# A nanobody at the surface of early nodulin-like protein 19

The target is early nodulin-like protein 19 from Arabidopsis thaliana. All structures and binding outcomes described here are computed predictions, not measurements.

Target sequence: KKYLVGDKKFWNPNINYTLWAQGKHFYVGDWLYFVFYRDQHNILEVNKADYEKCISNRPIRNYTRGAGRDIVPLYETRRYYLLDGRGGCVQGMKLDVLVETPPPPPPFTPPPPAQ

Starting nanobody: QVQLQESGGGLVQPGSSLRLSCAASGFTFDEFLMHWVRQAPGKGPEWVSIITDLSTIINYATSVKGRFSISRDNPSKTLYLQMNSLRPEDSAVYYCAREDPDTVFLSDNDVDFPYRGQGTQVTVSS

Folding the sequences together gives this model.
Amino acid sequence: KKYLVGDKKFWNPNINYTLWAQGKHFYVGDWLYFVFYRDQHNILEVNKADYEKCISNRPIRNYTRGAGRDIVPLYETRRYYLLDGRGGCVQGMKLDVLVETPPPPPPFTPPPPAQ
Amino acid sequence: QVQLQESGGGLVQPGSSLRLSCAASGFTFDEFLMHWVRQAPGKGPEWVSIITDLSTIINYATSVKGRFSISRDNPSKTLYLQMNSLRPEDSAVYYCAREDPDTVFLSDNDVDFPYRGQGTQVTVSS
């Protein structure tokens, strides 16, 4: 599943992304999708300590490709810490998500007999 | 049925301007992010620009930034591309494209849009 981060508020300052993430379950194989002005913001993965302090000079990965329509593929079962490294993090442009293994499919129920 | 119809292309001299239009029907136009994409002969498609549903975020490919301007008029269900200072390398078929909510972009130049028009030809030559 692809999640548009921030929904119709997109990736912008002064948005509560913790609230946006509430009630969502992120599974391996999902994607986070970020839309933002390409000249003003980026999308970086950092460790937990840097996330909490909005430190962006040593990111684990830079997901910013330059088009302002960037994805973060969630292919590992772990917590991802994502932020804007161009000054937006201190204005709330940060998001942490826990990625889980998808739940098993429900048990098979045979169809009822034809009448 | 989703329909997109581009128009406004033509043969022009370098330095000229053109305005492309894209008439949309068969879907709720004002709920969708829209793109312009172009494809030159013998080349893969190239992303040109994105505009959000309410025009709050607009981005351009580096090759056209400062020369092209995307806009939309949601009441008339029309997307526009104003192209100024045209160069021979801008020659291509131009497509408007609706972003599918389930489409995954694997690269910055990923332009696989299932909902796009048949295109309008822009040719810039001296």

Numbering is sequential along each chain, with no antibody scheme applied. The starting design lies across several target strands and their adjoining loops. Its CDR2 loop meets target Lys8, Phe10 and the stretch from Val35 to Arg38, while CDR3 covers target Trp31, Tyr33 and Arg69. The framework also takes part, with binder Lys65 forming a salt bridge to target Asp39.

## 1. Positions 52, 104 and 109

The replacements are Thr52 to Arg, Val104 to His and Asn109 to Gln. The original residues rest on target Phe10, lie against Trp31 and graze Arg69, respectively. The modelled interface deteriorates sharply, and no reliable pose emerges. Arginine may be too long for the space beside target Phe10.

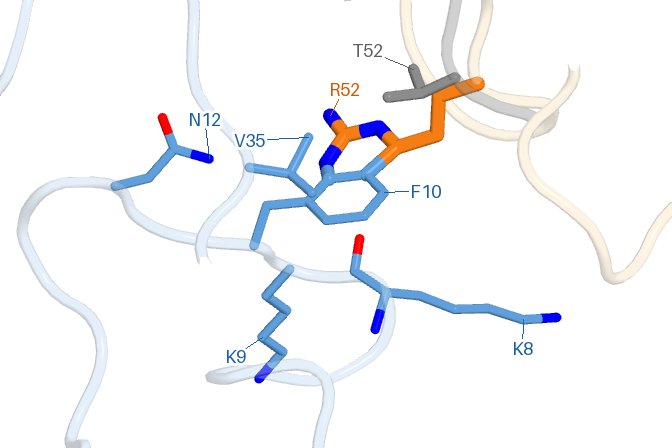
Thr52 to Arg near target Lys8 and Phe10, with the old side chain gray, the new one orange and target residues blue. These views use one predicted model apiece and draw its polar contacts as dashes; the text counts only contacts that most of the models share.

## 2. Positions 31, 101, 105 and 109

This design changes Glu31 to Trp, Pro101 to Glu, Phe105 to Trp and Asn109 to Glu. Binder Glu31 and Pro101 make backbone hydrogen bonds to target Lys8 and Lys2. Phe105 covers target Tyr33 and Arg69, and Asn109 brushes that arginine. A large deterioration follows, leaving the modelled pose uncertain. The bulky tryptophans may be hard to accommodate.

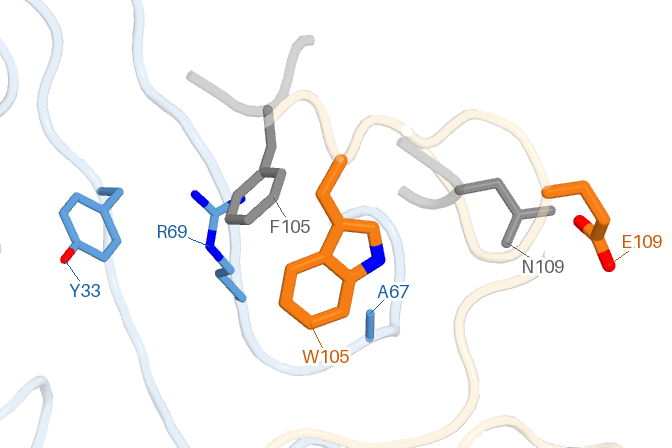
Phe105 to Trp and Asn109 to Glu near target Tyr33, Ala67 and Arg69.

## 3. Positions 33, 56, 105 and 108

Leu33 to Trp and Thr56 to Gly alter residues touching target Phe10 and Tyr37. They come with Phe105 to Pro, over target Tyr33 and Arg69, and Asp108 to Glu, against target Arg65 and Gly66. The modelled interface deteriorates severely, with no dependable pose. Glycine loosens a backbone and proline constrains it, so the loops may change shape.

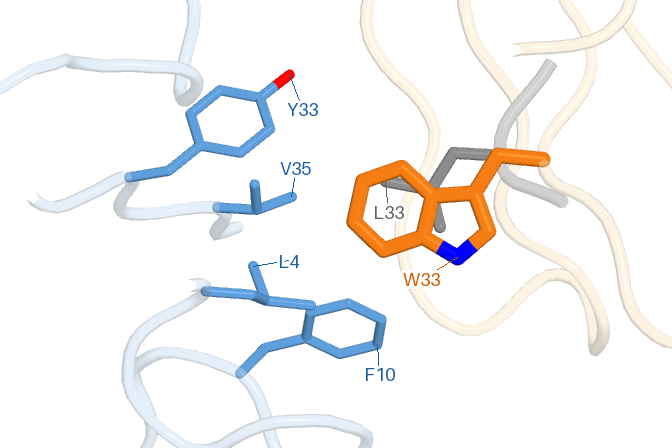
Leu33 to Trp near target Phe10, Tyr33 and Val35.

## 4. Positions 53 and 106

Asp53 to Pro replaces a salt-bridge partner of target Lys8, and Leu106 to Glu a residue skimming target Ile71. The modelled interface deteriorates, so the starting design remains the current lead. Glu106 gains a backbone hydrogen bond to target Arg65, but Pro53 only grazes target Phe10, and CDR2 loses contacts with target Tyr37. The missing charge pair is a plausible cause.

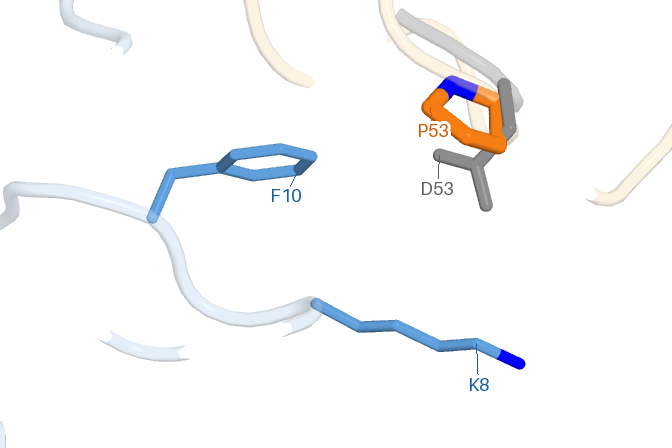
Asp53 to Pro beside target Lys8 and Phe10.

## 5. Positions 56, 99, 101 and 104

The replacements are Thr56 to Ser, Glu99 to Asp, Pro101 to Phe and Val104 to Ile. The old residues contact target Tyr37, Tyr33, Lys2 and Trp31, respectively. The modelled interface improves, making this the current lead.

Ser56 keeps the backbone hydrogen bond to target Tyr37, and Asp99 forms a salt bridge with target Arg69. Phe101 spreads over target Tyr33, Val35 and Arg69, while Ile104 reaches target Ile71 as well as Trp31. Fuller nonpolar coverage of the strands and the new charge pair probably help, though their effects cannot be separated.

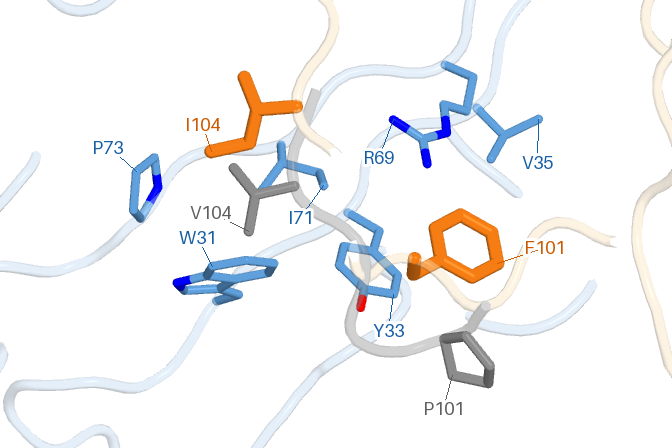
Pro101 to Phe and Val104 to Ile near target Trp31, Tyr33 and Ile71, with the old binder laid onto the new pose.

## 6. Positions 106 and 108

Leu106 to Glu accompanies Asp108 to Glu. In the current lead, Leu106 grazes target Arg65 and Asp108 pairs with target Arg38. The result is an improved modelled interface, and both replacements are kept. Glu108 retains the salt bridge and also rests on target Gly66. Glu106 hardly contacts target Arg65, but its charge may suit this basic region.

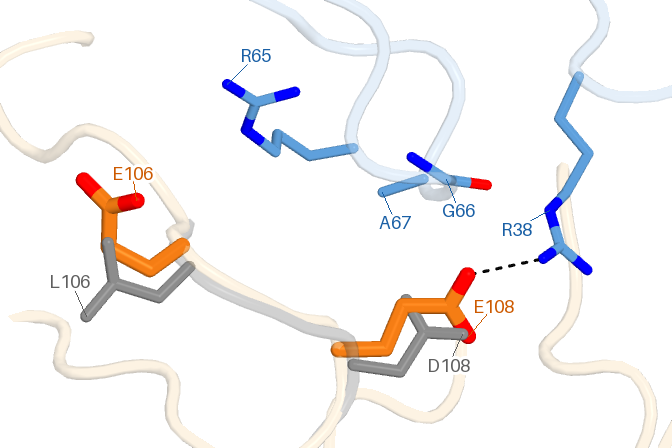
Asp108 to Glu and Leu106 to Glu near target Arg38, Arg65 and Gly66.

## 7. Positions 33, 107 and 109

Leu33 to Phe changes a residue lying on target Val35, while Ser107 to Asp and Asn109 to Asp change residues without steady contacts. The modelled interface holds about level, and the current lead stays. Phe33 still touches target Val35. Asp107 gains a salt bridge to target Arg38 as binder Glu108 loses its own, an exchange that may cancel out.

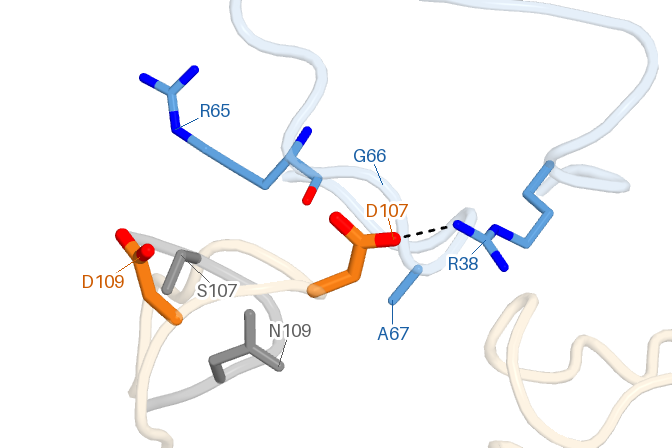
Ser107 to Asp and Asn109 to Asp near target Arg38 and Arg65, with the old binder laid onto the new pose.

## 8. Positions 107, 109 and 111

Ser107 to Asp and Asn109 to Asp now come with Val111 to Phe. None of the old residues touches the target steadily. The modelled interface improves slightly, and this design becomes the current lead. Phe111 reaches target Ala67, Asp107 skims target Arg65, and Asp109 has no steady partner. Binder Phe101 and Ile104 extend to target Ile71 and Pro73, so added packing may explain the gain.

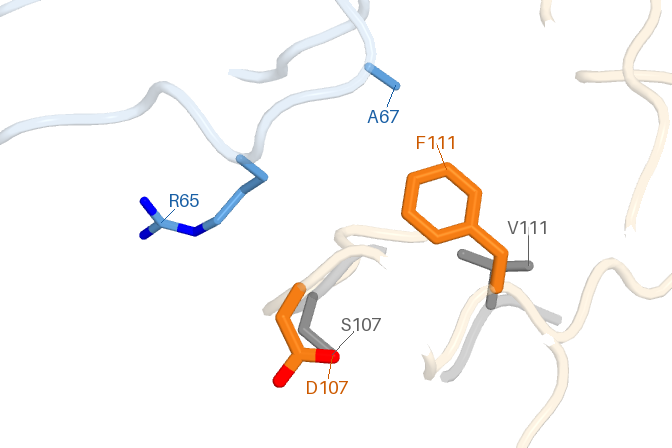
Val111 to Phe and Ser107 to Asp near target Arg65 and Ala67.

## 9. Positions 102 and 106

The replacements are Asp102 to Tyr and Glu106 to Pro. Asp102 lightly touches target Lys2, Trp31 and Arg69, and Glu106 by now forms a salt bridge with target Arg65. The modelled interface deteriorates. Tyr102 settles against target Lys2 and Trp31, but the salt bridge disappears and binder Phe101 leaves target Arg69 and Ile71. These losses seem to outweigh the new packing.

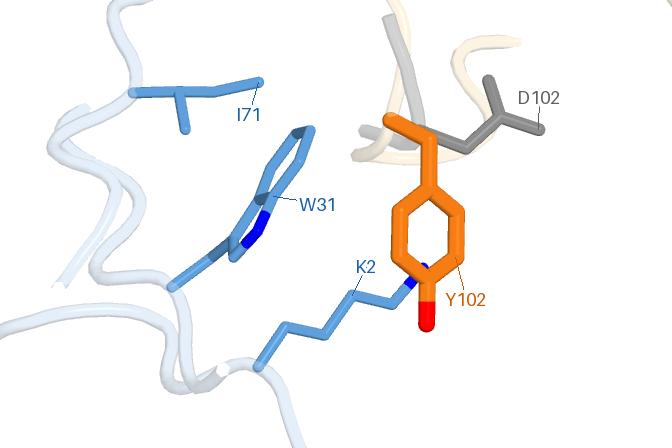
Asp102 to Tyr near target Lys2, Trp31 and Ile71.

## 10. Positions 33, 101, 104 and 105

This design combines Leu33 to Phe, Phe101 to Pro, Ile104 to Pro and Phe105 to Leu. Together the old residues cover target Trp31, Tyr33, Val35, Arg69, Ile71 and Pro73. Against the current lead, the modelled interface deteriorates. Phe33 packs more widely and Leu105 stays on target Arg69, but Pro101 keeps only target Tyr33, and Pro104 only target Trp31. Thinner coverage of the strands is the likely cost.

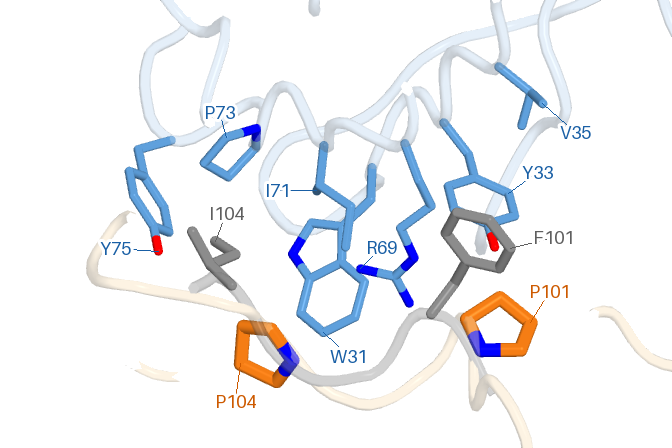
Phe101 to Pro and Ile104 to Pro near target Trp31, Tyr33, Ile71 and Pro73.

## 11. Positions 99 and 104

Asp99 to Gln replaces the charged partner of target Arg69, and Ile104 to Val shortens a side chain on target Trp31, Ile71 and Pro73. The modelled interface deteriorates greatly, without a trustworthy pose. Since the starting design accommodates Val104, suspicion falls on the lost charge, although neither replacement is tested alone.

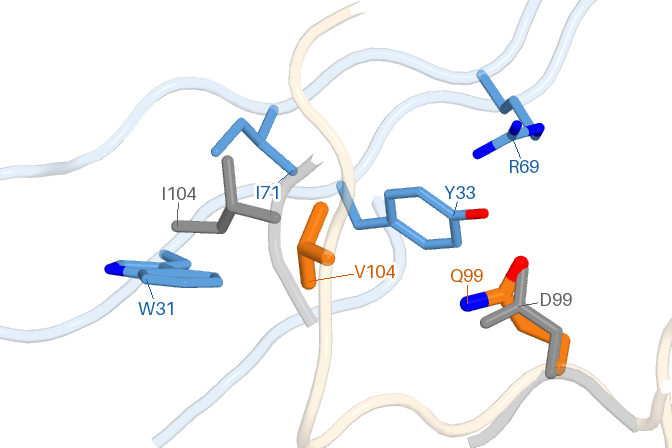
Ile104 to Val and Asp99 to Gln near target Trp31, Arg69 and Ile71, with the old binder laid onto the new pose.

## 12. Positions 56, 57 and 105

Ser56 to Trp comes with Ile57 to Tyr and Phe105 to Trp. Ser56 has a backbone hydrogen bond to target Tyr37, Ile57 nestles among target Phe10, Val35, Phe36 and Tyr37, and Phe105 lies on target Arg69. Deterioration of the modelled interface is severe, and the pose is unresolved. Larger rings may overcrowd these sites.

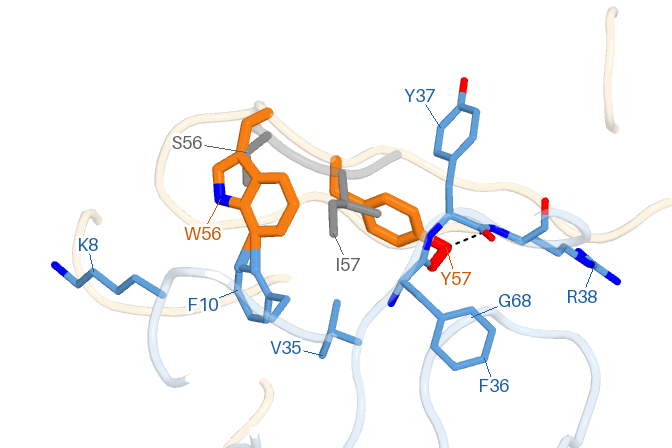
Ile57 to Tyr and Ser56 to Trp near target Phe10, Val35, Phe36 and Tyr37.

## 13. Positions 30, 57, 99 and 106

The replacements are Asp30 to Glu, Ile57 to Met, Asp99 to Glu and Glu106 to Pro. Asp30 has no steady contact, Ile57 occupies the patch around target Phe10, and Asp99 and Glu106 pair with target Arg69 and Arg65. The modelled interface deteriorates.

Met57 and Glu99 keep the same partners, and binder Asp107 takes over the bridge to target Arg65. Binder Ile104, however, loses target Trp31 and Ile71. CDR3 may have shifted, but the contacts do not identify the replacement responsible.

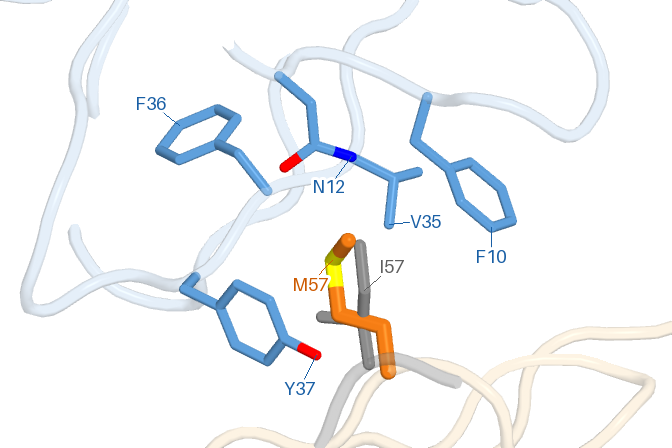
Ile57 to Met among target Phe10, Val35, Phe36 and Tyr37.

## 14. Positions 52, 101 and 106

This design changes Thr52 to Trp, Phe101 to Trp and Glu106 to Tyr. The old residues touch target Phe10, cover the strands around target Tyr33 and pair with target Arg65, respectively. The modelled interface deteriorates steeply, and no convincing pose remains. Crowding and the lost charge could both contribute.

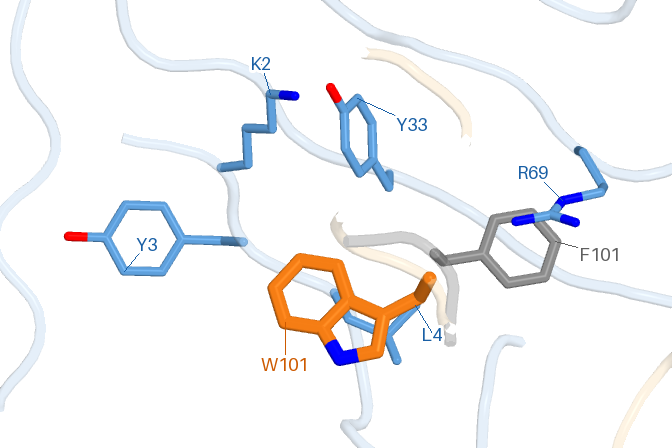
Phe101 to Trp near target Lys2, Tyr33 and Arg69, with the old binder laid onto the new pose.

## What the target asks of a binder

Design 8 is the best overall, with a confidently modelled interface far better than the starting one. It accumulates the replacements of designs 5, 6 and 8.

Final nanobody: QVQLQESGGGLVQPGSSLRLSCAASGFTFDEFLMHWVRQAPGKGPEWVSIITDLSSIINYATSVKGRFSISRDNPSKTLYLQMNSLRPEDSAVYYCARDDFDTIFEDEDDFDFPYRGQGTQVTVSS

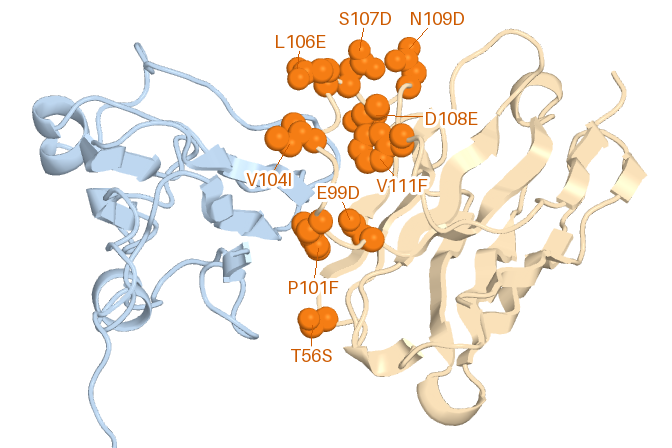
The final complex, with the target pale blue, the binder pale orange and side chains that differ from the start as orange spheres.

The predictions favor closely fitted nonpolar side chains. In CDR2, Ile57 sits among target Phe10, Val35, Phe36 and Tyr37, while nearby Asn59 hydrogen-bonds to the target backbone. In CDR3, aromatic Phe101 and branched Ile104 cover the strands, and Phe105 lies on target Arg69.

They also favor acids facing the target's basic residues: binder Asp53, Asp99, Glu106 and Glu108 pair with target Lys8, Arg69, Arg65 and Arg38, respectively. Further acids at binder positions 107 and 109 appear to add little.

Predicted binding is poorer in designs that remove the charge at binder position 53, 99 or 106, put new prolines in the contact loops, or place very bulky residues such as tryptophan at 52, 56, 101 or 105. Because replacements always come in groups, these preferences remain inferences.